# An antibody Fv against a DUF3703 protein

The target is a DUF3703 domain-containing protein from Actinomycetota.

Target sequence: MPDLRRLTTPQLVRDVIAAELDAAREADDPWPHLERAHIASQPWAWPHTRVHAAMFATAIRQRDRREAVGQVVRIVVAGPGSLAGRYPSGNTGRSDVPLTQVAPVPDDLRALLDQTT

Starting Fv, numbered sequentially along each chain: VH: DVQLQESGPSLVKPSQTLSLTCSVTGDSIGRGFYSWIRKFPGNRLEYMGYVLAKGKQSYNPSLKSRISITRDTSKNQYYLDLNSVTTEDTATYYCANFLTLYWGQGTLVTVSA VL: DIVLTQSPATLSVTPGNSVSLSCRASQSVEQFLHWYQQKSHESPRLLIKAASKLESGIPSRFSGSGSGTDFTLSINSVETEDFGMYFCQQVWDSNLTFGGGTKLEIK

Modelled complex:
């Protein structure tokens, strides 16, 4: 059953994601920040999709066609995945990582997710 | 483990600026997520504000005109500046991580002439 | 601002009895509400996060319920160590307001 609570996102989560996306724009290597934003966004349909859109834009800027194609797929499935509760915790969201890959969640992001989900 | 310790003067005169430091060990503050809260006599808690990495911040609207929360990542410290204090600002001040919900021990600041 | 109103302001109870503490929000905060306990001369201690999730290390006699605007903290079989102040806090918006508190005291 879709969890419609995942359509609305608390401001605390939005602030954390926005801070990581802003950091990605300023960084020489944006991907560590984008990956953290992805991990935090996965429970939330709109932020999850928006982070993948940012990853796609980054892949286009870097002329990385493999990453860009993988991000198109992920943009399509992110919202439904969040609503279904079908997102692997700790997944970075990169195209070379399987969609179902579980990975350790950084301690601060795990604490965020624990108090909001 | 993360530890937070508040420090600063225990007595401040009215109209001056209250300045406190939160020293953090066991975590890098570069990711942000730290806040200030105060407890008044009479046991009322008031959220004051937070700052995140890259300068994103949120302040309690009632304090917005006189509060500043800043950080120094090289010293791993957060700072609270509250301008133009009155005796009504007498409280125990806490720093806390609002993601992990760790709190410091608190420091009492009295505003008195 | 989201205002959290806690009631009662003071609750007197004999150890062994059960109590419920109320927190009402001025607008919906969905499930994004925490409960804290604060004893004299101590920092607040998190009890319940996200309305109903018991924090690790907190006794199972504590439980939380509610969503939207009405929230309840329940303590089954109050023990002497449970006396003190209880606060709710909303984490829905960025102004992370607290309720006014309920004092739980021995009858």
């Amino acid at each position: 059953m879709p969890d419609l609570r995942r359509l609305t996102t608390p401001q605390l989560v939005r602030d954390v994601i926005a801070a990581e996306l802003d950091a990605a724009r300023e960084a020489d290597d944006p991907w560590p920040h984008l990956e953290r934003a992805h991990i935090a966004s996965q429970p939330w349909a709109w932020p999850h999709t928006r982070v993948h859109a940012a990853m796609f834009a980054t892949a286009i800027r870097q002329r990385d066609r493999r990453e860009a194609v993988g991000q198109v797929v992920r943009i399509v499935v992110a919202g439904p995945g969040s609503l279904a509760g079908r997102y692997p915790s700790g997944n970075t969201g990169r195209s070379d990582v399987p969609l179902t890959q579980v990975a350790p969640v950084p301690d601060d992001l795990r604490a965020l997710l624990d108090q909001t989900t | 483990d993360v530890q937070l310790q508040e420090s600063g003067p225990s007595l401040v005169k009215p109209s001056q600026t209250l300045s406190l430091t939160c020293s953090v060990t066991g975590d890098s503050i570069g990711r942000g997520f730290y806040s200030w809260i105060r407890k008044f006599p009479g046991n009322r808690l008031e959220y004051m504000g937070y700052v995140l990495a890259k300068g994103k911040q949120s302040y309690n609207p009632s304090l917005k005109s006189r509060i500043s929360i800043t950080r120094d990542t090289s010293k791993n410290q957060y700072y609270l500046d509250l301008n133009s204090v009155t005796t009504e600002d007498t409280a125990t001040y806490y720093c806390a991580n609002f993601l992990t919900l760790y709190w410091g021990q608190g420091t009492l600041v009295t505003v008195s002439a | 601002d989201i205002v959290l109103t806690q009631s009662p302001a003071t609750l007197s109870v004999t150890p062994g009895n059960s109590v419920s503490l109320s927190c009402r929000a001025s607008q919906s905060v969905e499930q994004f509400l925490h409960w804290y306990q604060q004893k004299s001369h101590e920092s607040p201690r998190l009890l319940i996060k996200a309305a109903s999730k018991l924090e690790s290390g907190i006794p199972s006699r504590f439980s939380g319920s509610g969503s939207g605007t009405d929230f309840t903290l329940s303590i089954n079989s109050v023990e002497t160590e449970d006396f003190g102040m209880y606060f709710c806090q909303q984490v829905w918006d960025s102004n992370l307001t607290f309720g006014g508190g309920t004092k739980l005291e021995i009858k």

All structures and binding effects described here are computed predictions, not measurements.

## The heavy-chain loops and the contacts around target Gln115

The first trial pairs heavy-chain K54S with heavy-chain T100W and is predicted to be tolerated, with no gain, so the starting design remains the baseline. Heavy-chain Lys54, in CDR-H2, rests against target Ala23 and forms a salt bridge with target Glu26; serine trades these for a hydrogen bond to target Glu20. In CDR-H3, heavy-chain Thr100 lies against target Ala111, whereas the larger tryptophan finds no lasting partner.

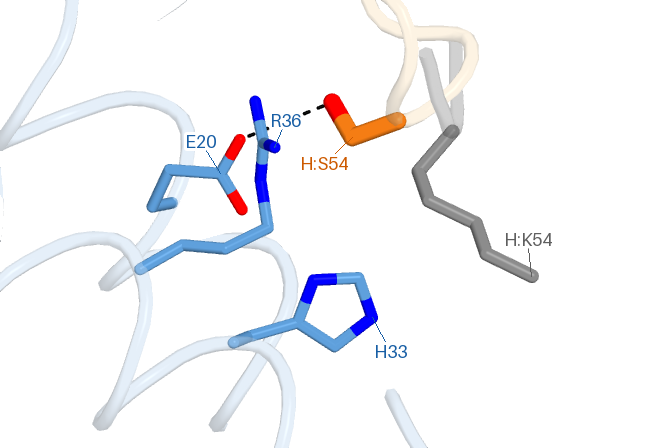
Heavy-chain K54S (old side chain gray, new orange) with target Glu20, His33 and Arg36 (blue), the old binder overlaid on the new pose. In every panel, a dashed line is a polar contact in that particular model; the text counts only contacts that most of the models share.

Heavy-chain L52F with light-chain K53Y is predicted to be severely damaging. In the baseline, heavy-chain Leu52 sits against target Asp15 and Ala19, and light-chain Lys53 hydrogen-bonds to the backbone of target Asp114 and Thr117. The variant cannot be placed reliably on the target, so contacts cannot explain the loss or assign it to either swap.

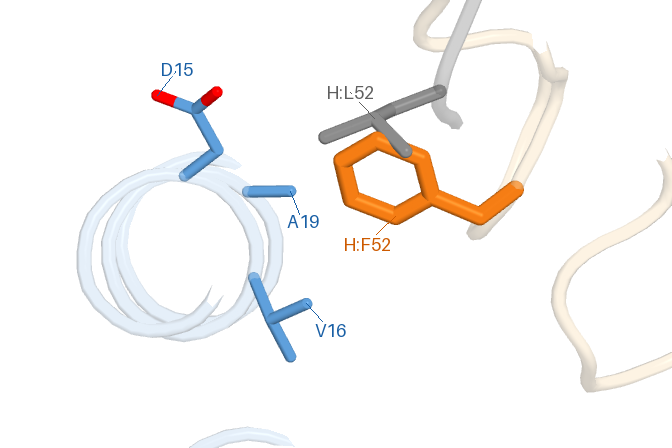
Heavy-chain L52F with target Asp15, Val16 and Ala19.

With light-chain H34T and K53L, the modelled interaction is essentially unchanged. Threonine keeps the histidine's hydrogen bond to target Gln115 but loses its packing there. Leucine cannot donate the lysine's hydrogen bonds and only grazes target Asp114 and Thr117, suggesting that those bonds are dispensable in this setting.

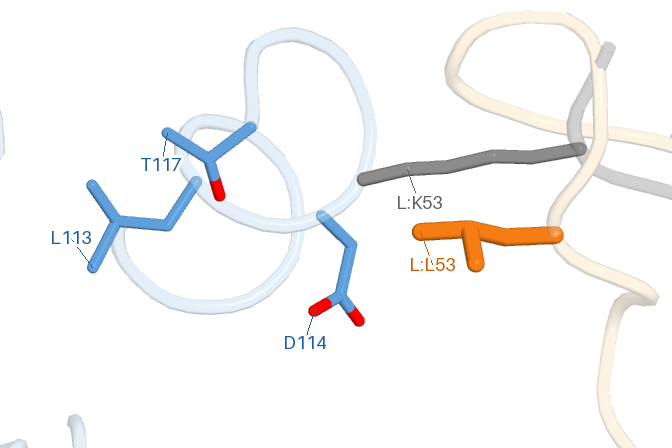
Light-chain K53L with target Leu113, Asp114 and Thr117.

Heavy-chain L99N is computed to be neutral. The CDR-H3 leucine leans on target Leu112 and makes a backbone hydrogen bond to target Gln115, while asparagine merely brushes that glutamine. The contacts do not explain why these losses cost so little.

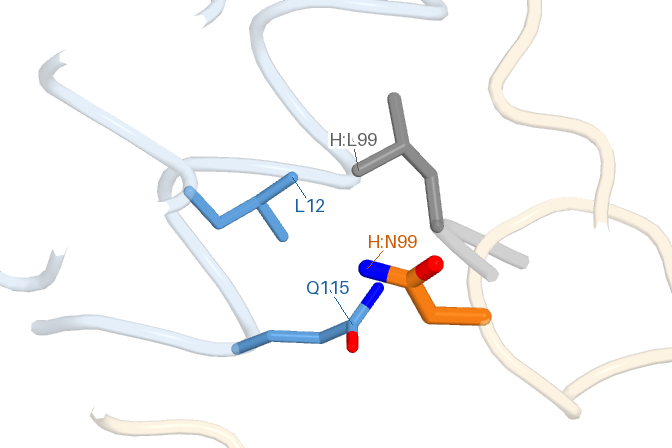
Heavy-chain L99N with target Leu12 and Gln115, the old binder overlaid on the new pose.

Combining heavy-chain K54S and L99V is predicted to be tolerated. Valine, smaller but still hydrophobic, preserves both the contact with target Leu112 and the backbone bond to target Gln115. The serine now settles against target Asp22, and the salt bridge to target Glu26 again disappears without a net penalty.

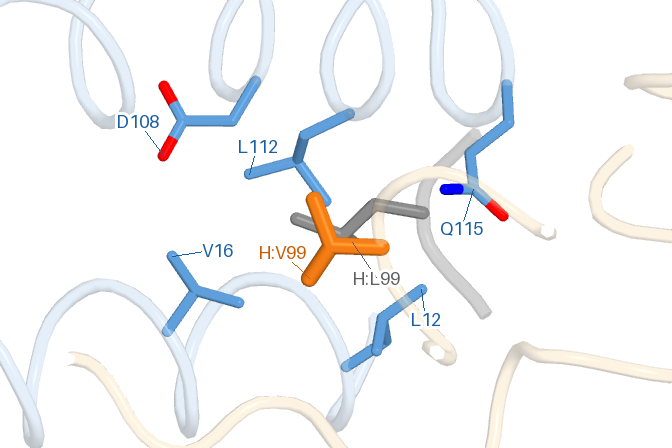
Heavy-chain L99V with target Leu12, Val16, Asp108, Leu112 and Gln115.

Heavy-chain L101A together with light-chain V91A is predicted to weaken binding. Both original side chains make only glancing contact, heavy-chain Leu101 with target Gln115 and light-chain Val91 with target Pro10 and Leu12. They might help support the CDR3 loops, but the variant yields no dependable pose, so the cause remains open.

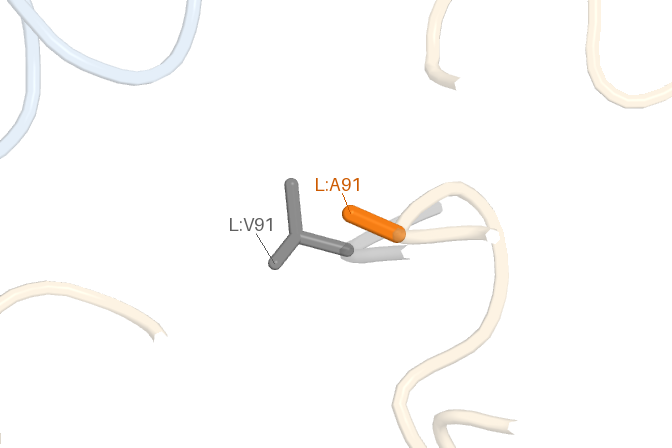
Light-chain V91A, with no target residue near enough to draw.

Heavy-chain R31S and F98G together leave predicted binding about level. Serine removes a positive charge from beside target Arg36, while glycine gives up the phenylalanine's contact with target Leu12 and the backbone bond to target Gln115. The pose shifts: heavy-chain Tyr50 loses its hydrogen bond to target Asp15, and heavy-chain Lys54 now approaches target Arg36. One like-charge pairing has thus replaced another.

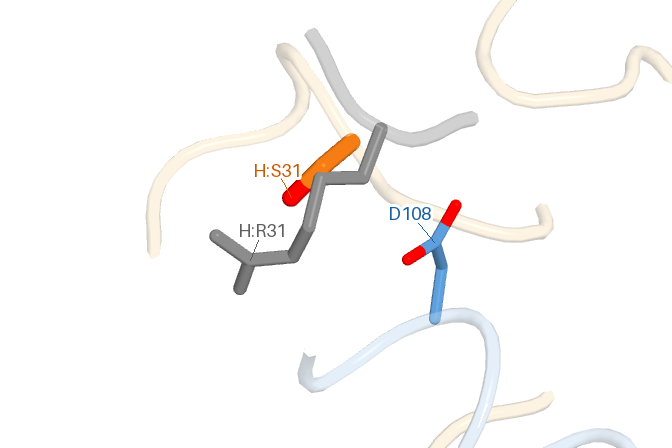
Heavy-chain R31S with target Asp108, the old binder overlaid on the new pose.

The next trial, heavy-chain F33I with K56R, is computed to make little difference. Isoleucine keeps the phenylalanine's contact with target Val16 and adds target Leu12. Where the lysine has no stable partner, arginine lies along target Ala18 and Ala19 and forms a salt bridge with target Asp22. The interface looks richer, so contacts alone do not account for the flat result.

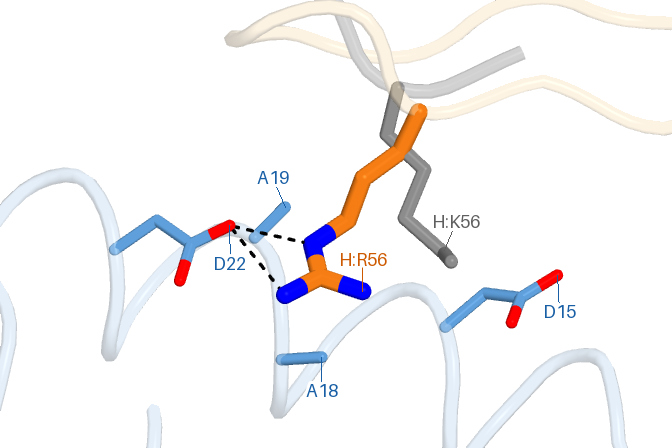
Heavy-chain K56R with target Asp15, Ala18, Ala19 and Asp22.

Heavy-chain R31S on its own is predicted to be tolerated, without benefit. The CDR-H1 arginine sits near target Arg36, and serine removes that pairing while only skimming target Arg36 and Asp108. Any repulsion between the arginines is probably mild.

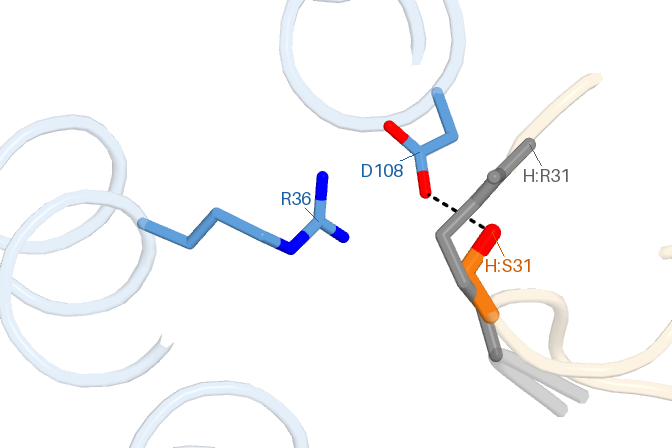
Heavy-chain R31S with target Arg36 and Asp108.

With heavy-chain L52E and K54Y, the modelled interaction holds steady. Glutamate largely loses the leucine's contacts with target Asp15 and Ala19, and brings a negative charge near that aspartate. Tyrosine gives up the salt bridge to target Glu26 but spreads across target Ala19, Glu20, Ala23 and His33, hydrogen-bonding to the glutamate and histidine. A gain may be offsetting a loss, though the pair cannot show that. No swap so far is carried forward.

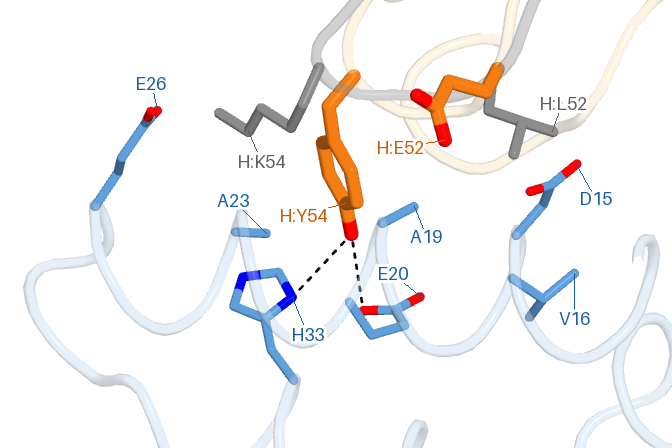
Heavy-chain K54Y and L52E with target Asp15, Ala19, Glu20, Ala23, Glu26 and His33.

## Around target Thr8, Asp15 and Asp114

Heavy-chain L101R with light-chain W92L is predicted to be advantageous, and both swaps enter the baseline. The arginine exchanges leucine's faint contact with target Gln115 for a faint one with target Asp114, whose charge it complements. In CDR-L3, leucine loses the tryptophan's packing against target Thr9 and Pro10 but keeps the backbone-to-backbone hydrogen bond with target Gln11. Elsewhere, heavy-chain Tyr50, Leu52 and Leu99 gain contacts with target Leu12, Val16 and Gln115, respectively. The Fv may be seating more snugly, but neither swap can take the credit alone.

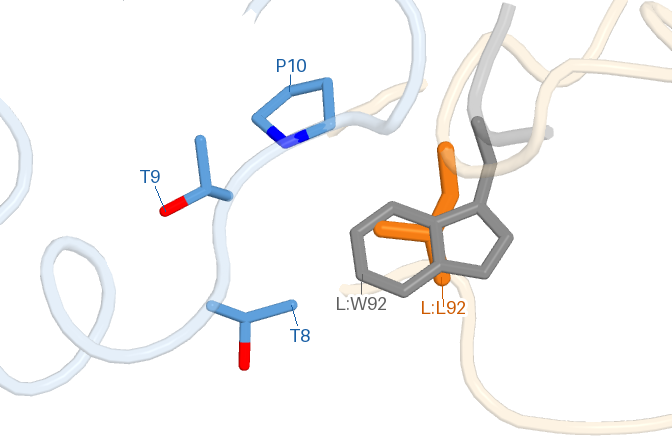
Light-chain W92L with target Thr8, Thr9 and Pro10.

Light-chain F32Y is predicted to strengthen binding and is carried forward. The CDR-L1 phenylalanine nestles among target Pro10, Trp44 and Thr116. Tyrosine keeps its ring against the proline and threonine and adds hydrogen bonds to target Trp44 and the backbone of target Thr8. Since the swap adds only a hydroxyl, the likely explanation is that it satisfies polar groups at the edge of a site already suited to a ring. Light-chain Leu92 also comes to rest on target Thr8.

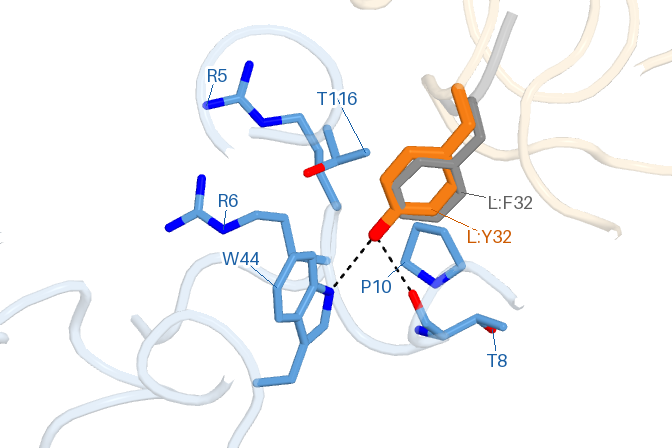
Light-chain F32Y with target Thr8, Pro10, Trp44 and Thr116.

Against this baseline, heavy-chain R31K with Y50L is computed to be unfavorable and is dropped. Lysine leaves the like-charge pairing with target Arg36 but scarcely reaches target Asp107 and Asp108. Leucine retains the tyrosine's contact with target Leu12 but cannot hydrogen-bond to target Asp15, and heavy-chain Leu52 and Lys56 lose contacts with the same helix. A looser CDR-H2 is a plausible cause, although the swaps are not separated.

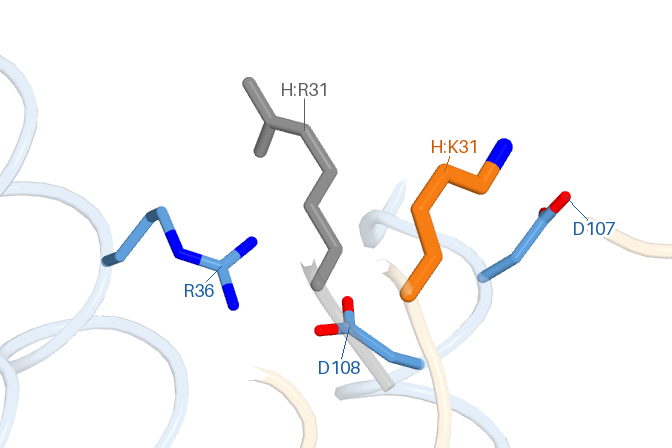
Heavy-chain R31K with target Arg36, Asp107 and Asp108.

When heavy-chain Y50R is paired with light-chain Y32L, the modelled interaction gets weaker, and the baseline stands. Arginine still touches target Leu12 and turns the hydrogen bond with target Asp15 into a salt bridge. Leucine stays against target Pro10 and Thr116 but forfeits the hydrogen bonds to target Thr8 and Trp44. That loss fits the result of light-chain F32Y, yet the arginine could also contribute. A salt bridge that heavy-chain Arg101 makes with target Asp114 in the current baseline is lost too.

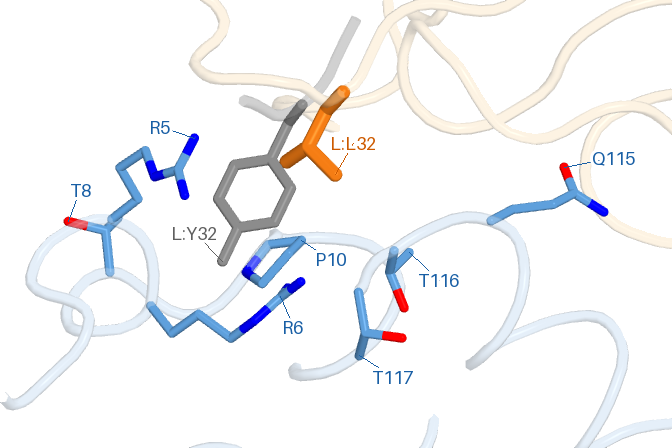
Light-chain Y32L with target Thr8, Pro10, Gln115 and Thr116.

## The CDR3 loops and CDR-H2

Heavy-chain R101Y is predicted to be damaging, so the arginine stays. Tyrosine lies against target Gln115 but cannot replace the salt bridge to target Asp114. With no other contact changing, this single swap suggests that charge pairing is worth more here than aromatic packing.

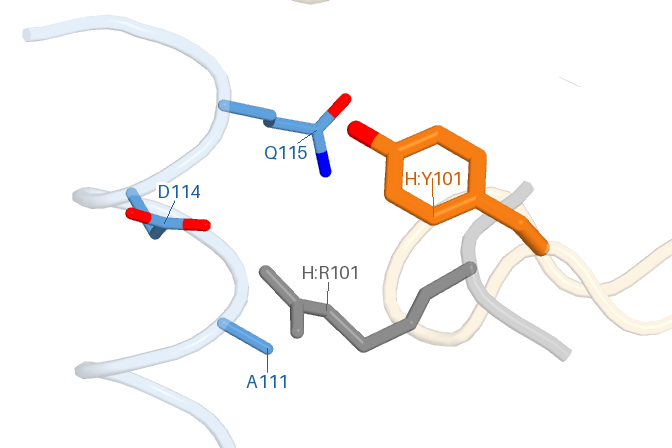
Heavy-chain R101Y with target Ala111, Asp114 and Gln115.

Light-chain L92Y is computed to be unfavorable and is not kept. The backbone bond to target Gln11 survives, as it does with tryptophan and leucine, but the leucine's contact with target Thr8 goes, and light-chain Gln31 parts from target Arg5. A moderately sized aliphatic side chain seems to fit beside this target loop better than a bulky ring.

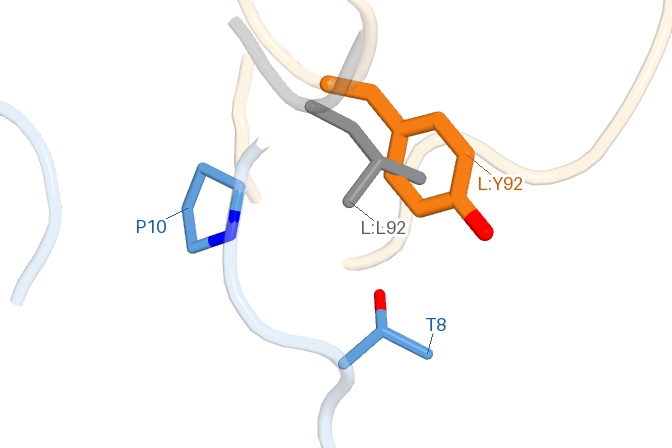
Light-chain L92Y with target Thr8 and Pro10.

With heavy-chain A53F and light-chain V91F, the modelled interaction gets stronger, and both are kept. The alanine hardly reaches target Ala19, whereas phenylalanine covers target Ala19 and Glu20. Likewise, the valine only brushes target Pro10 and Gln115, while its replacement fits against target Pro10, Leu12 and Thr116. Heavy-chain Arg31 gains a hydrogen bond to target His33, although heavy-chain Phe98 loses its backbone bond to target Gln115. Each ring appears to fill unused space, but their separate contributions are unknown.

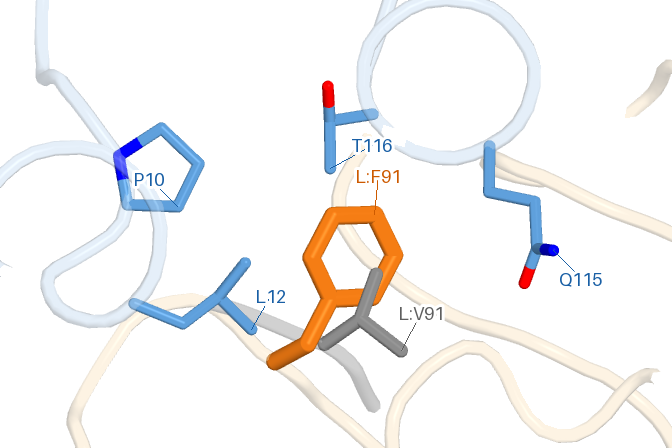
Light-chain V91F with target Pro10, Leu12, Gln115 and Thr116.

## The whole interface

The best design carries heavy-chain A53F and L101R with light-chain F32Y, V91F and W92L. Its predicted binding is far better than that of the starting Fv, and its interface is modelled with confidence.

Final sequence: VH: DVQLQESGPSLVKPSQTLSLTCSVTGDSIGRGFYSWIRKFPGNRLEYMGYVLFKGKQSYNPSLKSRISITRDTSKNQYYLDLNSVTTEDTATYYCANFLTRYWGQGTLVTVSA VL: DIVLTQSPATLSVTPGNSVSLSCRASQSVEQYLHWYQQKSHESPRLLIKAASKLESGIPSRFSGSGSGTDFTLSINSVETEDFGMYFCQQFLDSNLTFGGGTKLEIK

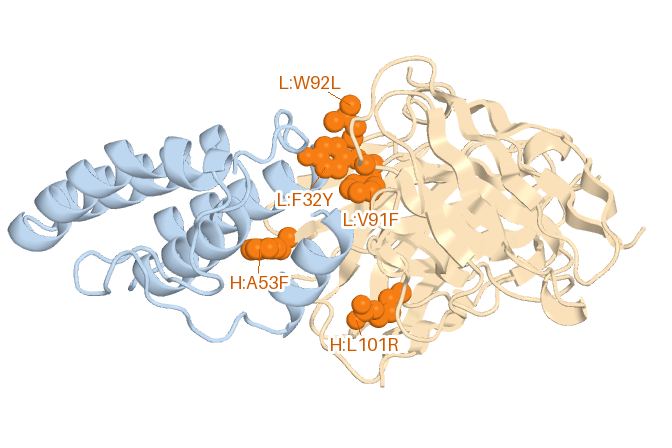
The final complex, with the target pale blue, the binder pale orange and the side chains that differ from the start as orange spheres.

The predictions favor a binder that covers the nonpolar surface of target Pro10, Leu12 and Val16 and meets the polar groups around it. Heavy-chain Phe33, Tyr50, Leu52 and Phe98 and light-chain Tyr32, Phe91 and Leu96 provide that cover. The clearest preferences come from single swaps: tyrosine at light-chain 32 to hydrogen-bond with target Thr8 and Trp44, arginine at heavy-chain 101 to pair with target Asp114, and leucine rather than tyrosine at light-chain 92. Paired swaps give less direct support for phenylalanines at heavy-chain 53 and light-chain 91, and for keeping heavy-chain Tyr50 opposite target Asp15.

Heavy-chain positions 31, 54 and 99 look more permissive, and added contacts do not always improve predicted binding. The predictions argue against losing the hydroxyl at light-chain 32 or the positive charge at heavy-chain 101, and against trimming heavy-chain 101 and light-chain 91 to alanine together. They disfavor most strongly the combination of phenylalanine at heavy-chain 52 and tyrosine at light-chain 53.